# Side-chain replacements in a nanobody against a DUF3055 protein

The target is a DUF3055 family protein from Radiobacillus: MEANEMGKSFLEDKHIQIPARKVSFKGKYYRYDLLVVEEKEEDGNRIVLDLNGNRFTHMKLEDVEKEGFLEHALQLTEIEAEDIKPFLREILS

The starting nanobody, numbered sequentially along its chain: QVQLVETGGGLVQPGGSLRLSCTASGFTSNSFMSTWYRQAPGKQRELVAVIFLDDDDINYTDSVRGRFTISRDNTKNMVYLQMNSLKPEDTAVYYCNVGRSRSWGQGTQVTVSS

This is the structural model for those sequences.
């Protein structure tokens, strides 16, 4: 008998540990708290979580400079995006 | 859940002054900053002033710098906006906020008109 007929099963079920960097910094008007997770190595791609905004995205260094990317991906205002950019450049480089 | 109450708005002549007050509840001591925003009819809400709660660092938008003063009273969990030399273009509903909260109070109307 195949296991699938006996009940539900996960398509994937792995317990992993992933390196992460938790940073806090002040922009001009706000404080930011980010968690930056290095998934399995892939061209410097990371998961960036905005802990205060409850949003996250996959991104690389070059995405920081894409017009509107941070605003869309993390649901940030223009002010918030401009605050975060210098720090993301350092973190992702 | 953050709860925000703005008071102190009113009708004032150009050149006049008003002092807005903000109380916030539902936040812990790690909210990190308090801000004032305003929204004029037909415009988007815009930031006016910020005070950082850990070191009292302060920033203003250019349109209000030198005329508005943000301050706080730690013992009462109150934040204030002293508005001097008011102009008709300062007419708006004023909102306070704490941290990067996306919850808003009802705001307080400021009308500068002769």
């Amino acid at each position: 008998m195949e296991a699938n007929e006996m009940g539900k099963s996960f398509l994937e079920d792995k317990h992993i540990q992933i390196p992460a960097r938790k940073v806090s910094f002040k922009g001009k008007y706000y404080r930011y708290d980010l968690l930056v997770v290095e998934e399995k190595e892939e061209d410097g791609n990371r998961i960036v979580l905005d802990l205060n905004g409850n949003r996250f995205t996959h991104m690389k260094l070059e995405d920081v400079e894409k017009e509107g990317f941070l605003e869309h991906a993390l649901q940030l205002t223009e002010i918030e995006a401009e605050d975060i950019k210098p720090f993301l450049r350092e973190i992702l480089s | 859940q953050v709860q925000l109450v703005e008071t102190g708005g009113g009708l004032v002549q150009p050149g006049g002054s008003l002092r807005l007050s903000c109380t916030a509840s539902g936040f812990t001591s790690n909210s990190f900053m308090s801000t004032w925003y305003r929204q004029a009819p037909g415009k988007q809400r815009e930031l006016v002033a910020v005070i950082f709660l850990d070191d009292d660092d302060i920033n203003y938008t250019d349109s209000v710098r030198g005329r508005f003063t943000i301050s706080r009273d730690n013992t009462k969990n109150m934040v204030y906006l002293q508005m001097n030399s008011l102009k008709p273009e300062d007419t708006a509903v004023y909102y306070c906020n704490v941290g990067r909260s996306r919850s808003w109070g009802q705001g307080t109307q400021v009308t500068v008109s002769s």

All structures and binding outcomes here are computed, and none comes from an experiment.

## The CDR loops and the target's Lys26–Arg31 stretch

Step 1 is Phe32Tyr/Ser101Asp. The binder's Phe32, in CDR1, rests against target Arg31, while Ser101 in CDR3 has no lasting partner. Predicted binding is essentially unchanged, so the starting design stays. The tyrosine keeps the ring contact and the aspartate finds no partner either.

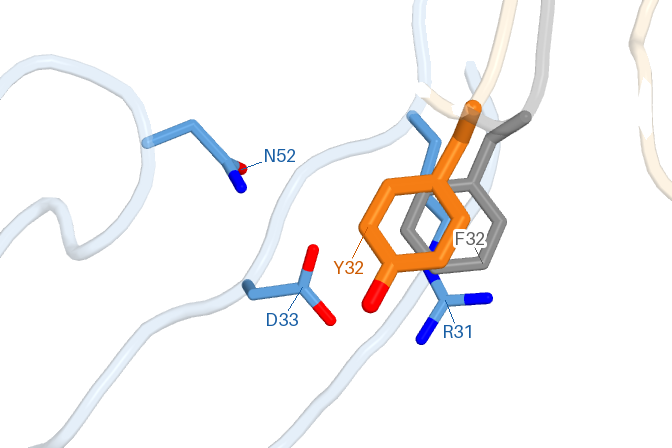
Phe32Tyr near target Arg31, Asp33 and Asn52, with the old side chain gray, the new one orange and the target blue. Only one of the repeated predictions is pictured each time, with dashes for its possible hydrogen bonds; the text counts only contacts that most of the models share.

Step 2 tries Met33Leu/Phe52Asp/Arg102Pro. Met33 in CDR1 touches target Tyr30 and Arg31, Phe52 in CDR2 lies against target Lys26, Tyr29 and Tyr30, and Arg102 in CDR3 hydrogen-bonds to the target's Gln75 backbone. The variant comes out far behind in the prediction, with no reliable pose. A charge in place of a ring beside the target's tyrosines is one plausible cause.

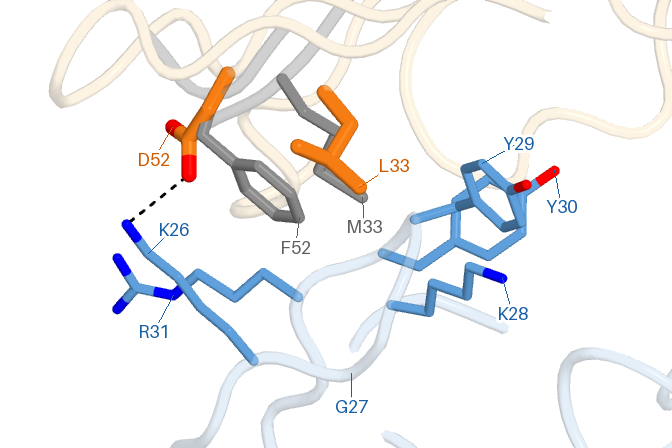
Phe52Asp and Met33Leu beside target Lys26 through Arg31.

Step 3, Phe32Tyr/Phe52Ser, changes the ring on target Arg31 and the ring against target Lys26, Tyr29 and Tyr30. It is predicted to weaken binding sharply, and the complex cannot be modelled with confidence. Since Tyr32 was tolerated in step 1, suspicion falls on serine, which offers little nonpolar surface.

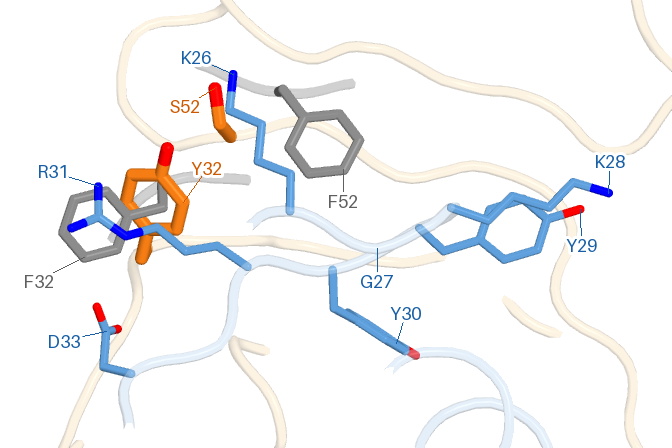
Phe52Ser and Phe32Tyr with target Lys26 through Arg31 and Asp33.

Step 4, Phe32Ala/Phe52Arg/Asp55Phe, replaces both rings again, along with the CDR2 aspartate that forms a salt bridge with target Lys26. This is predicted to diminish binding greatly. No dependable pose emerges, but removing an acid and adding a base near that lysine probably hurts.

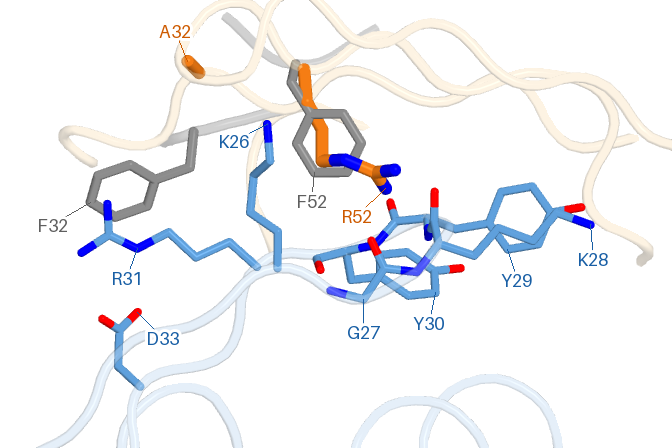
Phe52Arg and Phe32Ala, overlaid on the earlier pose, near target Lys26 through Arg31 and Asp33.

Step 5 is Met33Ala/Phe52Ser, at positions that both touch target Tyr30. It comes out behind in the prediction, and its placement is uncertain. Shortening both side chains likely leaves that tyrosine poorly covered.

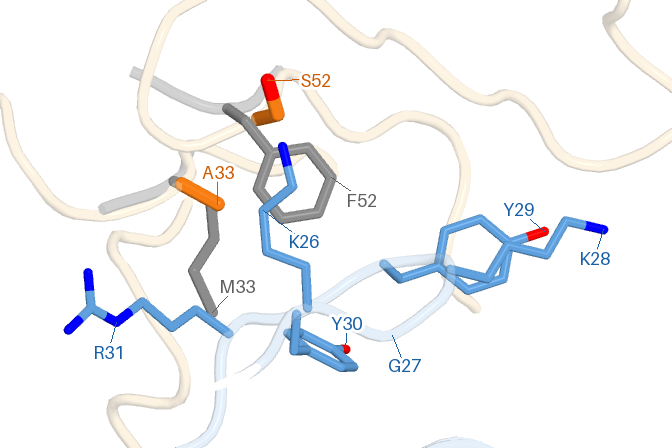
Phe52Ser and Met33Ala, overlaid on the earlier pose, beside target Lys26 through Arg31.

Step 6, Phe52Asn/Arg102Ser, alters the ring beside the target's tyrosines and the arginine bonded to its Gln75 backbone. The pair is predicted to weaken binding substantially. Without a trustworthy pose, I can only suggest that a short amide substitutes poorly for the ring.

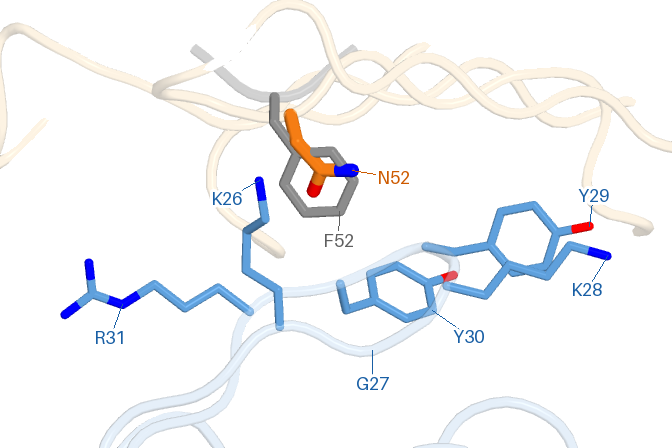
Phe52Asn, overlaid on the earlier pose, facing target Lys26 through Arg31.

Step 7, Met33Gln/Phe52Asp/Arg102Asp, revisits the side chains touching target Tyr30 and the Gln75 backbone. It falls far behind in the prediction and has no convincing pose. Lost nonpolar contact may again matter, as may a new acid toward the target's Glu80. The starting sequence remains the best design so far.

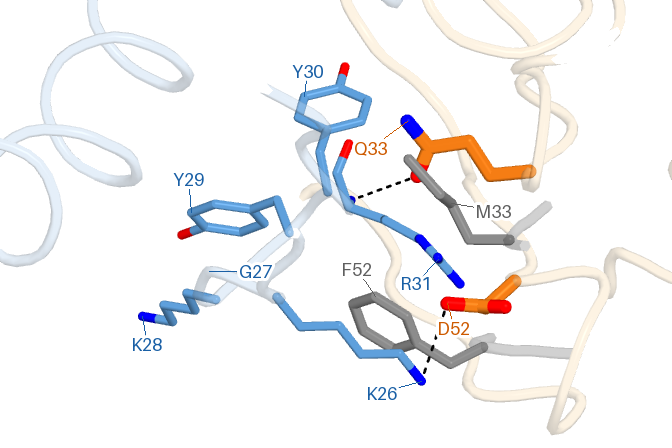
Phe52Asp and Met33Gln next to target Lys26 through Arg31.

## CDR1, CDR2 and the target's Gly27–Tyr30 loop

Step 8 is a single replacement, Asn59Arg. This CDR2 asparagine hydrogen-bonds to the target's Lys28 backbone and touches its Tyr29. The change is predicted to boost binding and is carried forward. Arginine keeps those contacts and also reaches the target's Gly27 backbone. Its length and hydrogen-bond donors seem to outweigh the like charge of nearby target Lys26.

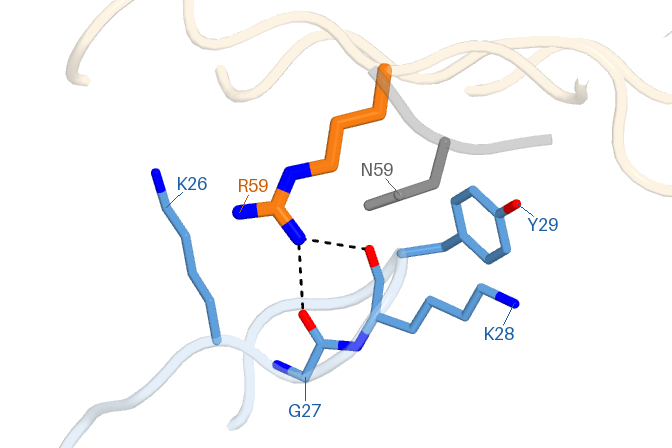
Asn59Arg at target Lys26, Gly27, Lys28 and Tyr29.

Step 9 brings Met33Gln/Phe52Met. Both old side chains touch target Tyr30 and Arg31 in the current model, and Phe52 also meets target Lys26 and Tyr29. The pair is predicted to strengthen binding and becomes the best design so far. Gln33 retains its neighbours and adds a hydrogen bond to the target's Arg31 backbone. Met52 stays against target Lys26 and Tyr30, while binder Thr35, Val50 and Thr61 gain contacts with the tyrosines. Methionine may succeed as a large, nonpolar but flexible substitute, although neither replacement is tested alone.

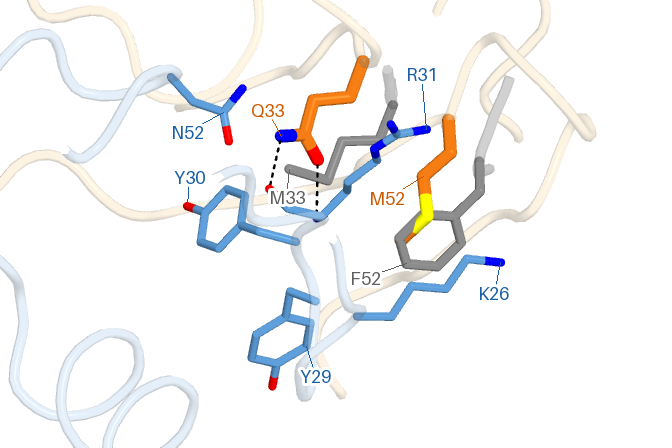
Phe52Met and Met33Gln with target Lys26, Tyr29, Tyr30 and Arg31.

Step 10 is Phe32Tyr/Arg59Asn. Phe32 now touches target Arg31 and Asp33, and Arg59 holds the target's Gly27 and Lys28 backbone. The variant comes out well behind in the prediction. Asn59 keeps only target Tyr29, and Tyr32 only target Arg31, so the lost backbone bonds probably contribute.

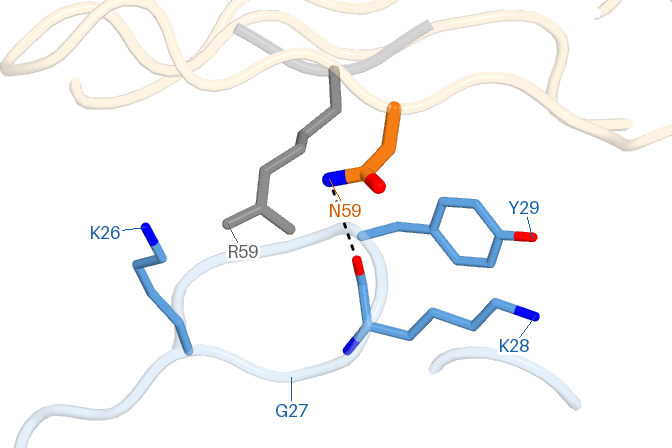
Arg59Asn beside target Lys26 through Tyr29.

Step 11 tries Ser31Ile/Phe32Asn in CDR1. Ser31 has no stable contact, and Phe32 lies against target Arg31 and Asp33. The variant comes out ahead in the prediction, and both replacements are kept. Asn32 still touches the arginine and now hydrogen-bonds to the aspartate, which suggests an amide suits this charged surface. Ile31 makes no lasting contact, so its share is unclear.

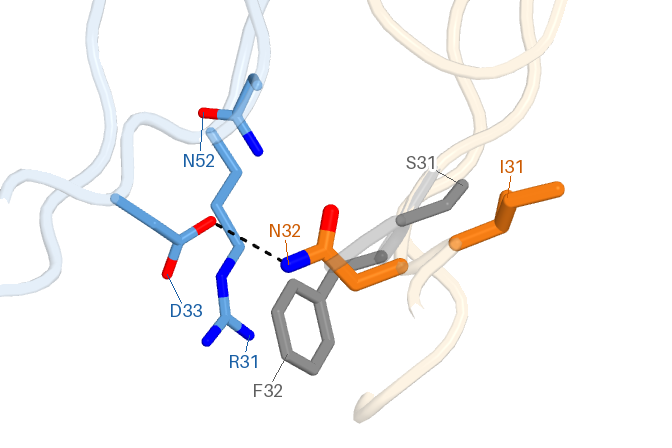
Phe32Asn and Ser31Ile near target Arg31, Asp33 and Asn52.

Step 12, Asn32Tyr/Arg59Asn, changes the residues bonded to target Asp33 and to the target's loop backbone. It is predicted to diminish binding markedly. The bonds to target Asp33 and Gly27 disappear, as does binder Asp54's salt bridge with target Arg31, and together these losses could explain the drop.

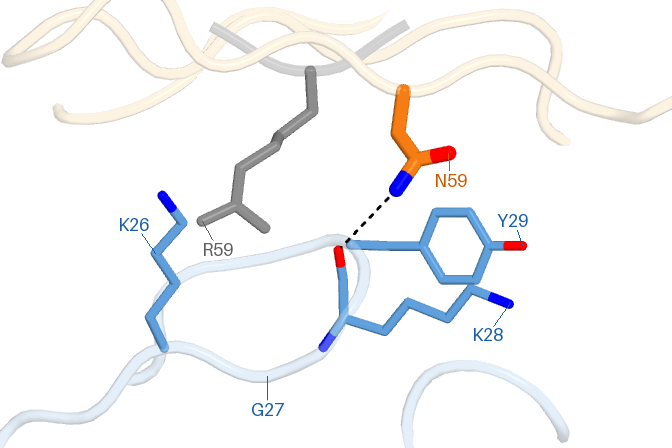
Arg59Asn facing target Lys26 through Tyr29.

Step 13 is Asp57Thr/Arg59Asp. Asp57 in CDR2 forms a salt bridge with target Lys26, beside the loop that Arg59 holds. The prediction puts this variant far behind, with no credible pose. Threonine cannot form the salt bridge, and aspartate cannot donate hydrogen bonds to backbone carbonyls, so either could be responsible.

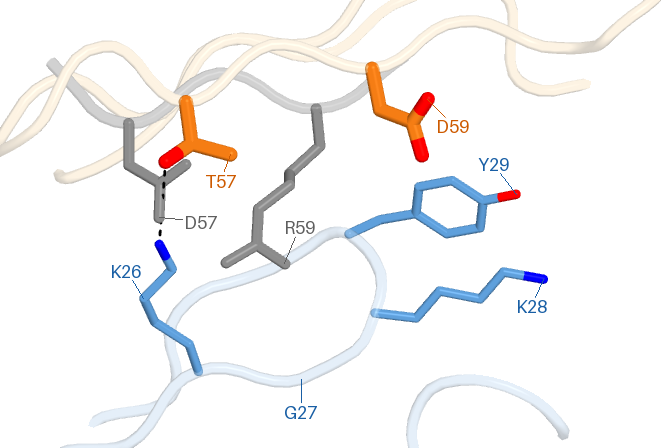
Arg59Asp and Asp57Thr at target Lys26 through Tyr29.

Step 14 makes Arg59Asn alone, replacing the side chain bonded to target Gly27 and Lys28. It is predicted to weaken binding, so Arg59 stays. The asparagine touches target Tyr29 and bonds to its backbone instead, while binder Met52 and Asp57 lose their packing against target Lys26. This supports arginine's reach as the useful feature, and the larger drops in steps 10 and 12 hint that Tyr32 adds a cost there.

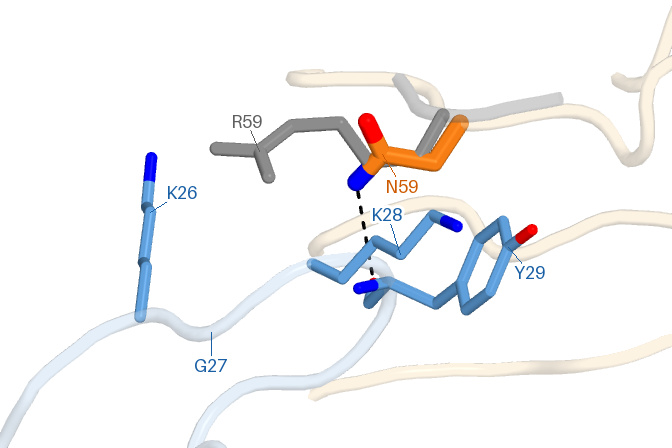
Arg59Asn against target Lys26 through Tyr29.

## CDR3, CDR1 and the surface around target Asn52

Step 15 is Gly99Asn/Arg100Tyr/Ser101Leu in CDR3. Gly99 and Ser101 have no lasting partners. Arg100 touches target Tyr30, Tyr32 and Asn52 and forms salt bridges with target Asp50 and Glu80. The trio is predicted to boost binding and is adopted. Tyr100 contacts all those residues, hydrogen-bonds to Asp50 and extends to target Gly53 and Leu76. Asn99 meets target Asn52, Leu101 covers target Gly53 and Asn54, and binder Asn32 gains a hydrogen bond to target Asn52. Broader packing apparently repays the lost salt bridges, though the credit cannot be divided.

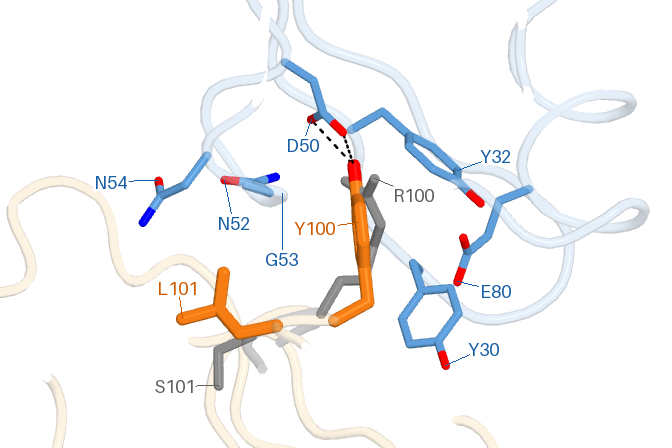
Arg100Tyr and Ser101Leu among target Tyr30, Tyr32, Asp50, Asn52, Gly53, Asn54 and Glu80.

Step 16 is Asn32Tyr/Met52Asp. Binder Asn32 hydrogen-bonds to target Asp33 and Asn52, and Met52 lies against target Lys26, Tyr30 and Arg31. Binding is predicted to weaken sharply, and the pair is dropped. The pose is unreliable, but losing both the amide and the nonpolar cover is a likely reason.

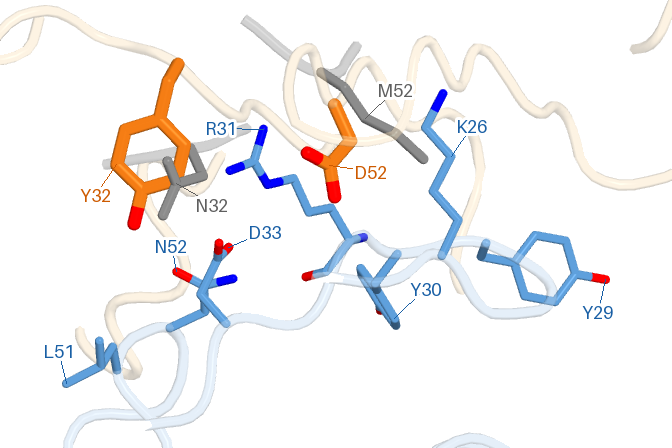
Met52Asp and Asn32Tyr, overlaid on the earlier pose, near target Lys26, Tyr30, Arg31, Asp33 and Asn52.

## What the target asks of a binder

The best design overall comes from step 15 and is predicted to bind far better than the start, with a confidently modelled interface: QVQLVETGGGLVQPGGSLRLSCTASGFTSNINQSTWYRQAPGKQRELVAVIMLDDDDIRYTDSVRGRFTISRDNTKNMVYLQMNSLKPEDTAVYYCNVNYLRSWGQGTQVTVSS

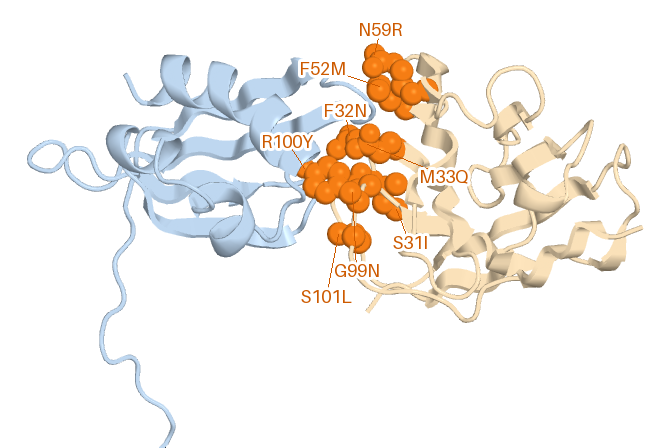
The final complex, with the target pale blue, the binder pale orange and side chains that differ from the start as orange spheres.

The predictions favor a largely nonpolar bed for target Tyr29 and Tyr30, built from binder Leu47, Val50 and a large side chain at 52, either methionine or phenylalanine. Binder Tyr37 adds a hydrogen bond to Tyr30. Around that bed, they favor arginine at 59 for the target's loop backbone and amides at 32 and 33. The best model also pairs binder Asp54 with target Arg31, Asp55 and Asp57 with target Lys26, and Arg102 with target Glu80. In CDR3, they favor Asn99, Tyr100 and Leu101 as a group, spread over the surface around target Asn52.

Avoid small polar or charged residues at binder position 52: every variant carrying one is predicted to bind worse, although each has other changes too. The predictions also argue against shortening Arg59, and against trading Asn32 for a ring.